# Designing a nanobody against an Enterococcus HAD family hydrolase

The target, a HAD family hydrolase from Enterococcus: MTYKNIVFDLDDTLYDHQLPFKRSVEKCFPTIDIQQIDNIYKRFRYWSDVAFPKYTKKLISIEQLRIFRCQKTMEEFGIDSISRTEALDFQADYEYELDQITMIPEIHQLLLALHKNHIPIGILSN

The starting nanobody, numbered sequentially rather than by an antibody scheme: DVQLVESGGGLVQPGGSLRLSCAASESISSLGALAWYRQGPGEQRELVAVIYSTGATRYADSVKGRFTISRDNAKNMVYLLMSNLRPEDTAVYYCNRLFYGPWGQGTQVTVSS

The predicted pose of the binder on its target:
Amino acid sequence: MTYKNIVFDLDDTLYDHQLPFKRSVEKCFPTIDIQQIDNIYKRFRYWSDVAFPKYTKKLISIEQLRIFRCQKTMEEFGIDSISRTEALDFQADYEYELDQITMIPEIHQLLLALHKNHIPIGILSN
Amino acid sequence: DVQLVESGGGLVQPGGSLRLSCAASESISSLGALAWYRQGPGEQRELVAVIYSTGATRYADSVKGRFTISRDNAKNMVYLLMSNLRPEDTAVYYCNRLFYGPWGQGTQVTVSS
Repeated sequence: MTYKNIVFDLDDTLYDHQLPFKRSVEKCFPTIDIQQIDNIYKRFRYWSDVAFPKYTKKLISIEQLRIFRCQKTMEEFGIDSISRTEALDFQADYEYELDQITMIPEIHQLLLALHKNHIPIGILSN
Repeated sequence: DVQLVESGGGLVQPGGSLRLSCAASESISSLGALAWYRQGPGEQRELVAVIYSTGATRYADSVKGRFTISRDNAKNMVYLLMSNLRPEDTAVYYCNRLFYGPWGQGTQVTVSS
């Protein structure tokens, strides 16, 4: 060990964020080809990134961003004409599934070992 | 800005029933998912039940089979029918959009003999 502290990305390192996304896609859009979940998730993040500058410039609300990314993503995978309320239901279910997520057990054991050995831990959050 | 006002709480004996109501200041048909939460003495607020715009529902494991969430879009109301109440159901109950703040005053439910 040549370093004194470790920084973790909260969204991508400590938790499997694709699993809650997959569960919500299956529940809200049951006709989608779930075998493409890796691609669906990639496009969901892409459309989030497309909309994010407008949100930070206060040109759109967080709610508008969330509706937009859901509609754009699922249209690419054959789910057309998603209403505002259907997109809001998806976002709500996704937040429910995220709230149920537990830390990846291997990462949890690593954090406990670092703490026991007094190695400072930093966390990055998106 | 949507306001949601809870009512219908009270004192009830174990095994009893209550129906909580949540009145919205705007149409709930445009809001997506709505939920009931509760907070017991000294506890964190917890999700109890969710109803989506489609009518689909979710329940906390502790209330499955005993509680029923419903919505009436025409009346702008959300309901929580609580059956077979237990002392551990004692809490302030809140209605809100799922994972949305701010919170209302809530309505107290007390289950005691």

Every structure here is modeled, and every verdict on binding is a prediction from those models, not a measurement.

## CDR2 and the neighboring loops

Problem: Is the binder mutant Tyr52Arg/Arg58Lys an upgrade on the starting design, our first reference?

Solution: No, it is predicted to be a large downgrade. In the binder's CDR2, Tyr52 lies against target Asp89, Ala92 and Asp93 and hydrogen-bonds to Asp93. Arg58 forms salt bridges with target Asp93 and Glu97 and rests against Lys27 and Tyr96. The mutant has no reliable pose, which suggests that positive charge alone does not satisfy this acidic surface.

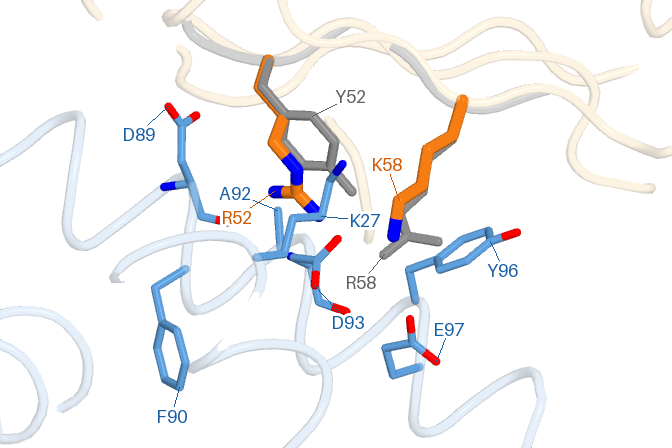
Tyr52Arg/Arg58Lys overlaid on the reference pose near target Asp89, Asp93 and Glu97, with old side chains gray, new ones orange and target residues blue. These views use one predicted model apiece and draw its polar contacts as dashes; the text follows the consensus of the predictions, so the two can differ.

Problem: Would Leu31Tyr/Thr54Tyr/Leu98Asn hurt how this binder sticks to the target?

Solution: No, the prediction shows no real effect, and the reference stays. In CDR1, Tyr31 only grazes the target, as the leucine did. Tyr54 in CDR2 settles against target Asp89, but in CDR3, Asn98 gives up the leucine's contact with target Ala92, and the binder's Phe99 loses target Tyr96. Gains and losses may cancel.

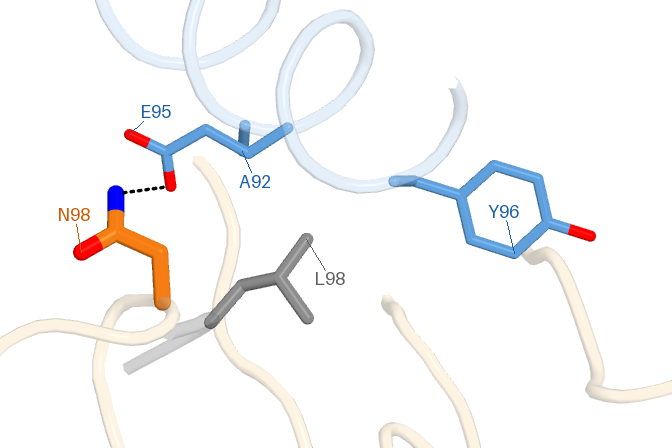
Leu98Asn beside target Ala92, Glu95 and Tyr96.

Problem: Which direction does affinity move with Tyr52Arg/Leu98Arg?

Solution: Sharply downward, the model predicts. The binder's Tyr52 and Leu98 both cover target Ala92, and with arginines in their place no convincing complex forms. A small nonpolar side chain is probably a poor neighbor for these charges, even with acids close by.

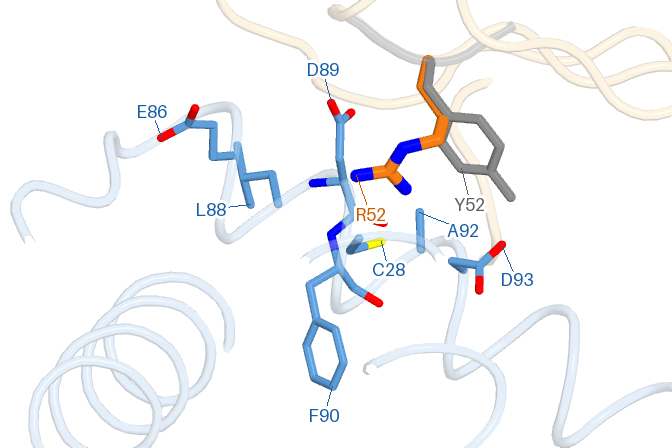
Tyr52Arg overlaid on the reference pose near target Asp89, Ala92 and Asp93.

Problem: Is Ala33Tyr/Phe99Leu an upgrade?

Solution: No, a predicted downgrade. The binder's Ala33 in CDR1 brushes target Asp89 and Ala92, while Phe99 leans on target Glu95 and Tyr96. The mutant's placement is uncertain. Tyrosine may be too large for position 33, or leucine may reach less well from 99.

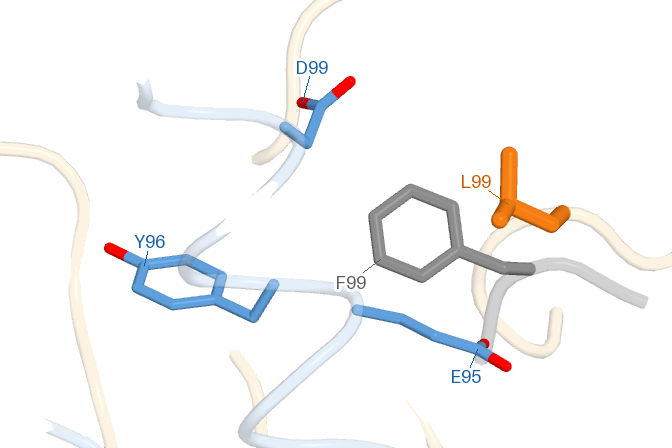
Phe99Leu near target Glu95, Tyr96 and Asp99.

Problem: Would Tyr52Asp/Ser53Gln hurt binding?

Solution: Yes, it is predicted to hurt badly, with no dependable pose. The binder's Ser53 hydrogen-bonds to target Asp89, and glutamine needs much more room. Aspartate at 52 removes the ring and would put negative charge beside target Asp89 and Asp93, which likely repel it.

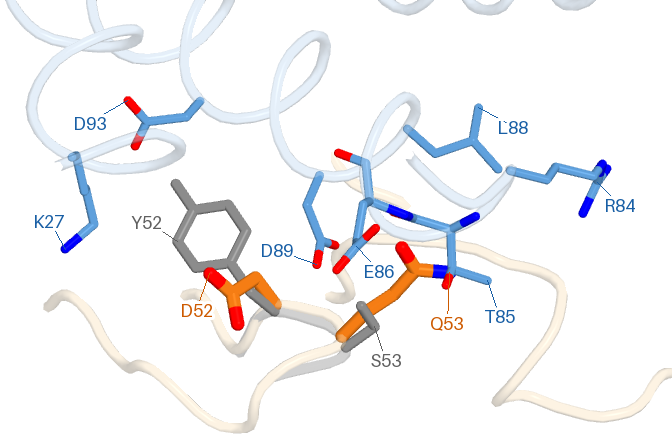
Tyr52Asp/Ser53Gln overlaid on the reference pose near target Asp89 and Asp93.

Problem: Where does affinity go with Tyr52Arg/Arg58Lys/Arg97Asn?

Solution: Far downward, by prediction. This repeats the first mutant and also removes the salt bridge between the binder's Arg97, in CDR3, and target Glu63. The model again cannot place the binder firmly. Since the CDR2 pair already fares this poorly, we learn little about position 97.

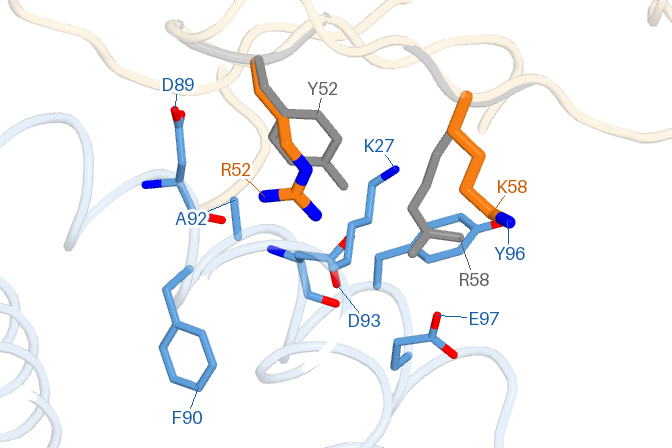
Tyr52Arg/Arg58Lys overlaid on the reference pose near target Asp89, Asp93 and Glu97.

## CDR1, CDR3 and the helix around target Ala92

Problem: Is Ser30Asn/Ser53Ala/Phe99Met an upgrade?

Solution: Yes, a predicted upgrade, and it becomes the reference. Position 30 in CDR1 loses a backbone hydrogen bond to target Arg84 and now only skims Thr85. Ala53 gives up the serine's side-chain bond to target Asp89 but keeps the backbone one. Flexible Met99 covers target Glu95 and Tyr96 as the phenylalanine did, and the binder's Tyr52 gains contact with target Lys27. The loops may seat better overall, though no single mutation can take the credit.

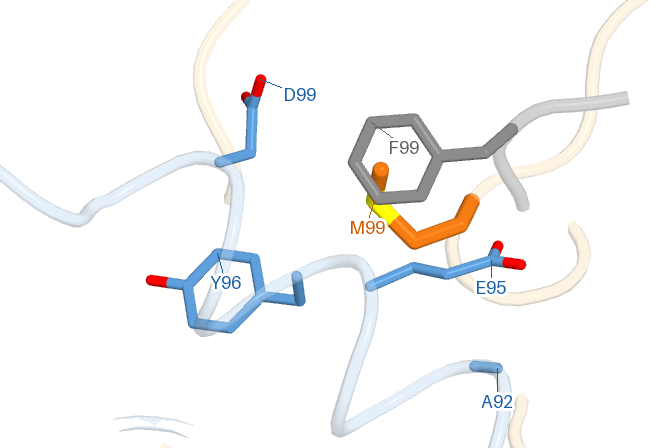
Phe99Met with target Ala92, Glu95 and Tyr96.

Problem: Would Ser29His/Leu98Phe hurt how the binder sticks?

Solution: No, it should help, according to the model, and both mutations carry forward into a new reference. Where Leu98 lay against target Ala92, Phe98 spreads over Ala92, Asp93 and Tyr96, and the binder's Met99 now reaches Ala92 too. In CDR1, Ser29 grazed target Thr85 and His29 makes no lasting contact. The broad nonpolar ring is the likelier contributor, though it is not tested alone.

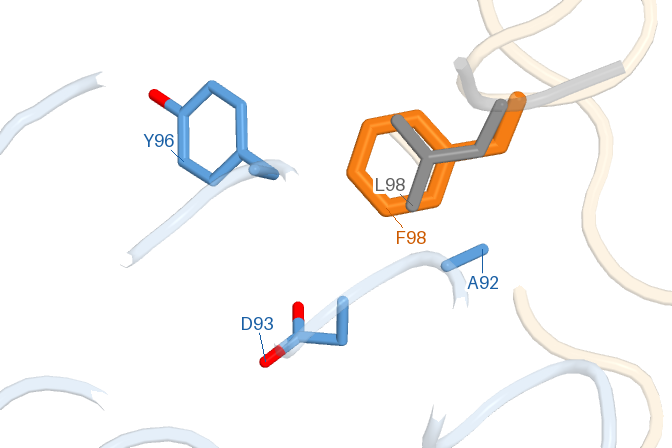
Leu98Phe with target Ala92, Asp93 and Tyr96.

## CDR2 against target Lys27, Asp93 and Glu97

Problem: Which way does affinity move with Tyr52Lys/Arg58Pro?

Solution: Steeply downward in the prediction, and the pose becomes unreliable. Lysine lacks the flat face that the binder's Tyr52 presents to target Lys27, Asp89 and Asp93. Proline cannot replace Arg58's salt bridges to target Asp93 and Glu97, and may also distort the backbone.

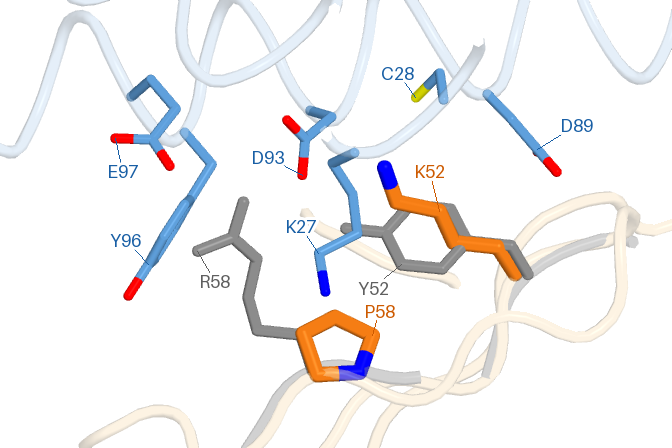
Tyr52Lys/Arg58Pro overlaid on the reference pose near target Lys27, Asp93 and Glu97.

Problem: Is Ala56Leu/Thr57Ser/Arg58Lys an upgrade?

Solution: No, the model calls it a downgrade. Leu56 presses on target Lys27, which the alanine only brushed, but position 57 loses its backbone hydrogen bond to that residue. Lys58 makes none of the arginine's salt bridges and sits near the like charge of Lys27. The binder's Tyr52, Thr54 and Phe98 also lose target Lys27, Glu86 and Asp93, respectively. Arginine's longer reach and forked tip probably matter here beyond its charge.

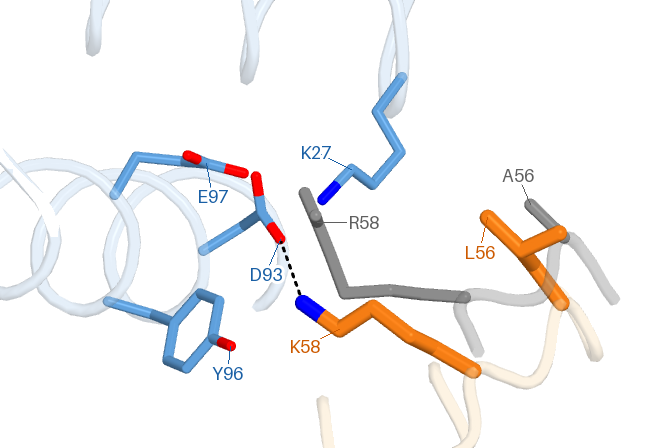
Ala56Leu and Arg58Lys near target Lys27, Asp93 and Glu97.

Problem: Would Ala33Glu/Thr57Ile/Arg58Ser hurt binding?

Solution: Yes, a large loss is predicted, with no settled pose. In the reference, the binder's Ala33 makes a backbone hydrogen bond to target Asp89, so glutamate would bring acid next to acid. Ile57 could disturb the backbone bond to target Lys27, and Ser58 is short and uncharged where arginine pairs with target Asp93 and Glu97.

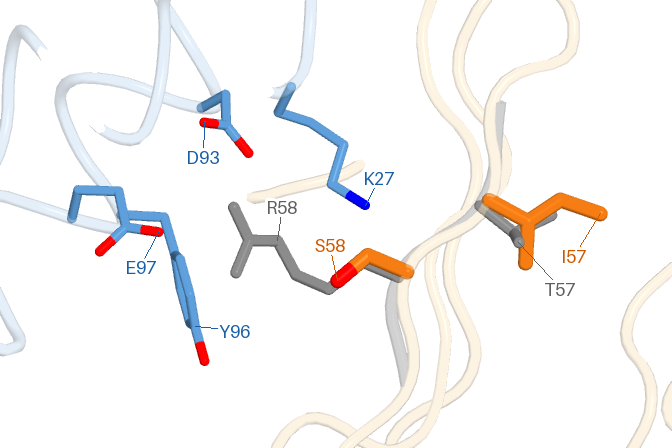
Thr57Ile/Arg58Ser overlaid on the reference pose near target Lys27, Asp93 and Glu97.

Problem: Which direction does affinity take with Tyr52Arg/Thr54Lys/Arg58Gln?

Solution: A long way downward, the model says, and it finds no trustworthy pose. The binder's Thr54 touches target Glu86, so lysine there looks sensible on charge. Any benefit seems swamped by losing both the Tyr52 ring and the Arg58 salt bridges.

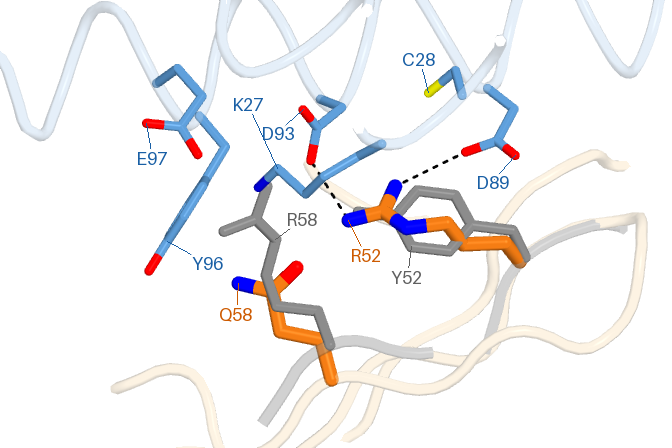
Tyr52Arg and Arg58Gln near target Lys27, Asp89, Asp93 and Glu97.

Problem: Is Ala53Asn/Arg58Asp an upgrade?

Solution: No, a severe predicted downgrade, without a credible pose. Aspartate reverses the charge that the binder shows to target Asp93 and Glu97, plausibly turning attraction into repulsion. Asn53 also adds bulk where the alanine's backbone bonds to target Asp89.

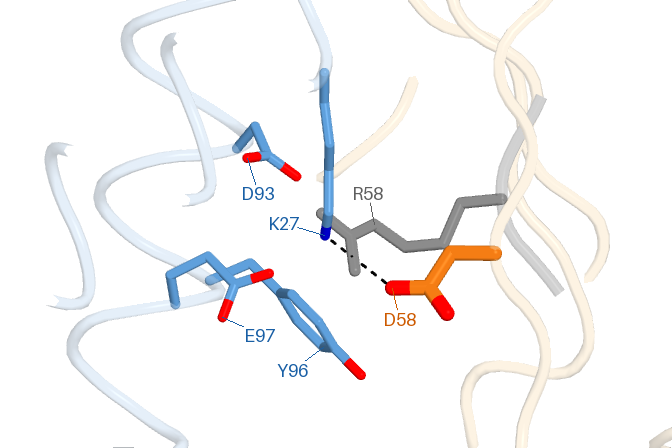
Arg58Asp near target Lys27, Asp93 and Glu97.

## The loops around target Asp89 and Tyr96

Problem: Would Thr57Asn/Phe98Tyr hurt the binder's hold?

Solution: Yes, it is expected to hurt a great deal, and the model offers no firm pose. Tyrosine adds just a hydroxyl to the binder's Phe98, but that group may fit poorly against target Ala92, Asp93 and Tyr96. Asn57 could equally be responsible, by shifting the backbone that bonds to target Lys27.

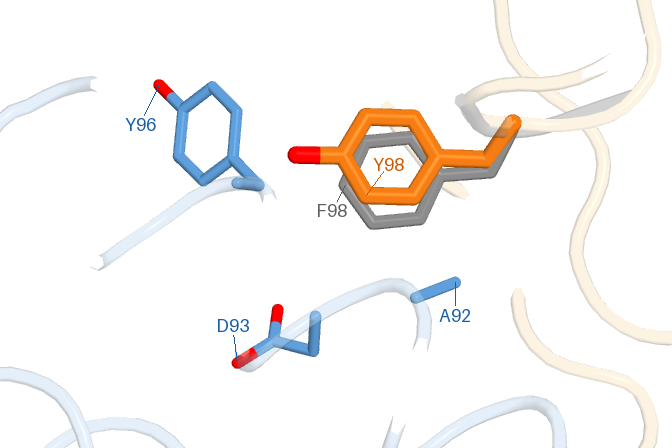
Phe98Tyr overlaid on the reference pose near target Ala92, Asp93 and Tyr96.

Problem: How does affinity move with Tyr52Gln/Thr57Leu/Met99Gly?

Solution: Strongly downward, as modeled, with the placement left in doubt. Gln52 can hydrogen-bond but has no ring, and Gly99 has no side chain to cover target Ala92, Glu95 and Tyr96. Leu57 also alters the residue that bonds to target Lys27, so CDR2 and CDR3 probably lose their grip together.

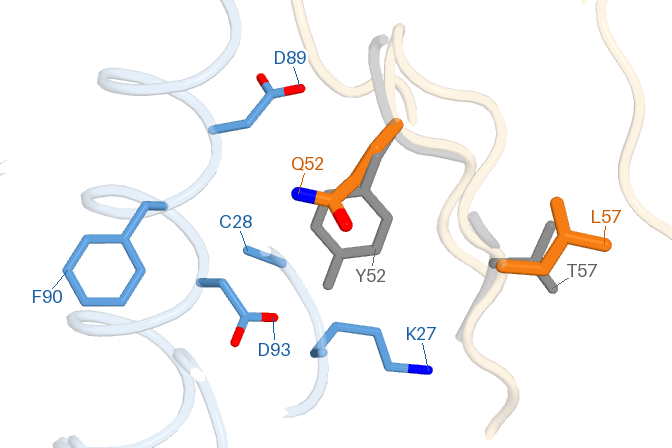
Tyr52Gln/Thr57Leu overlaid on the reference pose near target Lys27, Asp89 and Asp93.

Problem: Is Asn30Asp/Thr54Ser an upgrade?

Solution: Yes, it is predicted to be one, and it takes over as the reference. The binder's Asn30 has no stable contact in the previous reference, and Asp30 only grazes target Thr85. Ser54 drops the threonine's contact with target Glu86. These changes at the rim do not explain the gain.

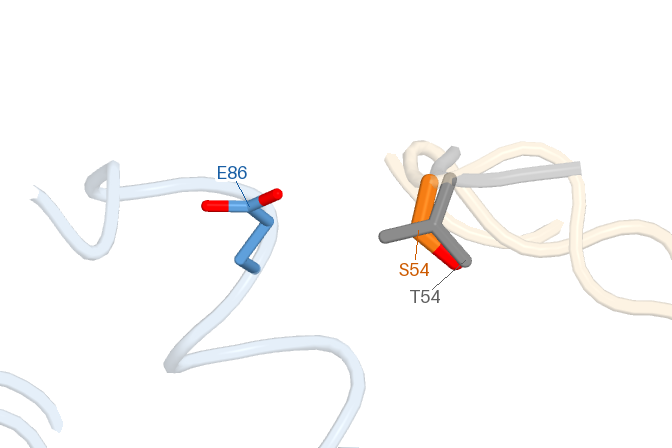
Thr54Ser beside target Glu86.

Problem: Would Ala33Gly/Arg58Tyr hurt binding?

Solution: Yes, it is predicted to hurt. Gly33 keeps the backbone hydrogen bond to target Asp89. Tyr58 lies against target Lys27 but lacks the arginine's salt bridges to Asp93 and Glu97 and its contact with Tyr96. The binder's Ser54 picks up target Glu86, while Thr57 loses its bond to Lys27. The added packing apparently cannot pay for the lost polar pairings.

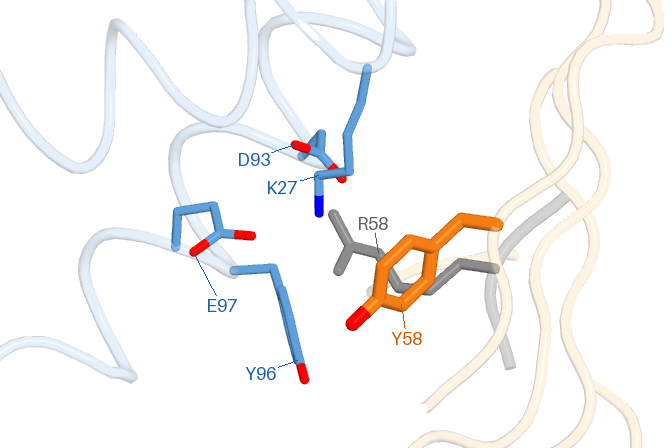
Arg58Tyr with target Lys27, Asp93, Tyr96 and Glu97.

Problem: Which direction does affinity move with Gly32Lys/Phe98Met?

Solution: Well downward, the prediction says, and no clear pose emerges. The binder's Gly32 in CDR1 lightly touches target Thr85 and Asp89, perhaps leaving no room for lysine. Met98 stays nonpolar but gives up the ring that spans target Ala92, Asp93 and Tyr96. Either could account for the drop.

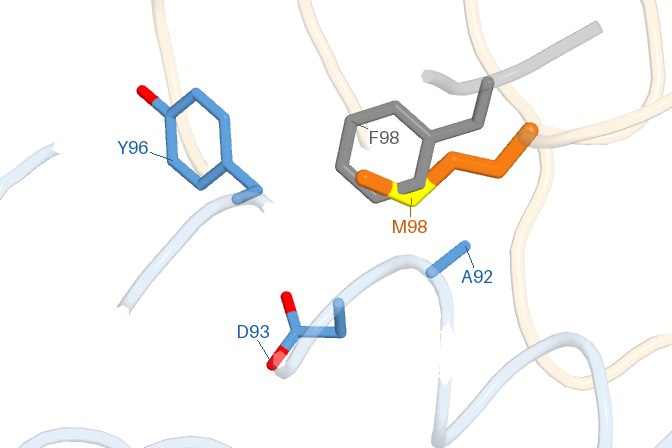
Phe98Met near target Ala92, Asp93 and Tyr96.

Problem: Is Gly32Ser/Ser54Asp an upgrade?

Solution: No, a major predicted downgrade, with the pose unresolved. The binder's Ser54 has no steady partner, but aspartate there would lie near target Glu86 and Asp89 and may be repelled. Even a serine at 32 might crowd the target or disfavor a loop shape that glycine allows.

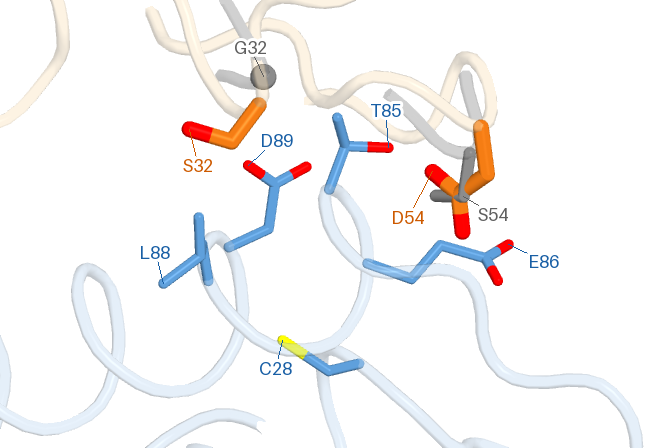
Gly32Ser/Ser54Asp overlaid on the reference pose near target Thr85, Glu86 and Asp89.

## What this target wants

The best design is the reference made by Asn30Asp/Thr54Ser: DVQLVESGGGLVQPGGSLRLSCAASESIHDLGALAWYRQGPGEQRELVAVIYASGATRYADSVKGRFTISRDNAKNMVYLLMSNLRPEDTAVYYCNRFMYGPWGQGTQVTVSS

Relative to the start, it carries Ser29His/Ser30Asp/Ser53Ala/Thr54Ser/Leu98Phe/Phe99Met. It is predicted to bind far better, though its modeled interface is only moderately confident.

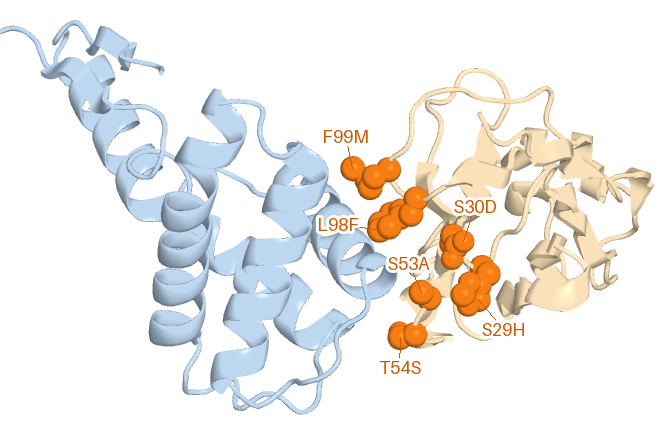
The final complex, with the target pale blue, the binder pale orange and side chains that differ from the start as orange spheres.

The predictions favor a binder that covers the target's acidic helical face from Asp89 to Glu97, along with nearby Lys27. In CDR2, that means Tyr52 for ring packing and a hydrogen bond to target Asp93, and Arg58 for salt bridges to target Asp93 and Glu97. Every mutant that replaces either is predicted to bind worse, although each also carries other mutations.

In CDR3, the models favor nonpolar cover for target Ala92 and Tyr96, with phenylalanine at binder position 98 and methionine at 99. Framework Leu47 also rests on target Tyr96. The binder's Ala33 and Ala53 bond to target Asp89 through backbone, as Thr57 does to target Lys27, so the safest course is to keep these residues and the neighboring Gly32. Binder positions 29 to 31 look more forgiving.

The predictions argue against bulk at binder positions 32, 33 and 53, against acids facing the target's acids, and against trading a well-fitted ring for positive charge just because the surface is negative.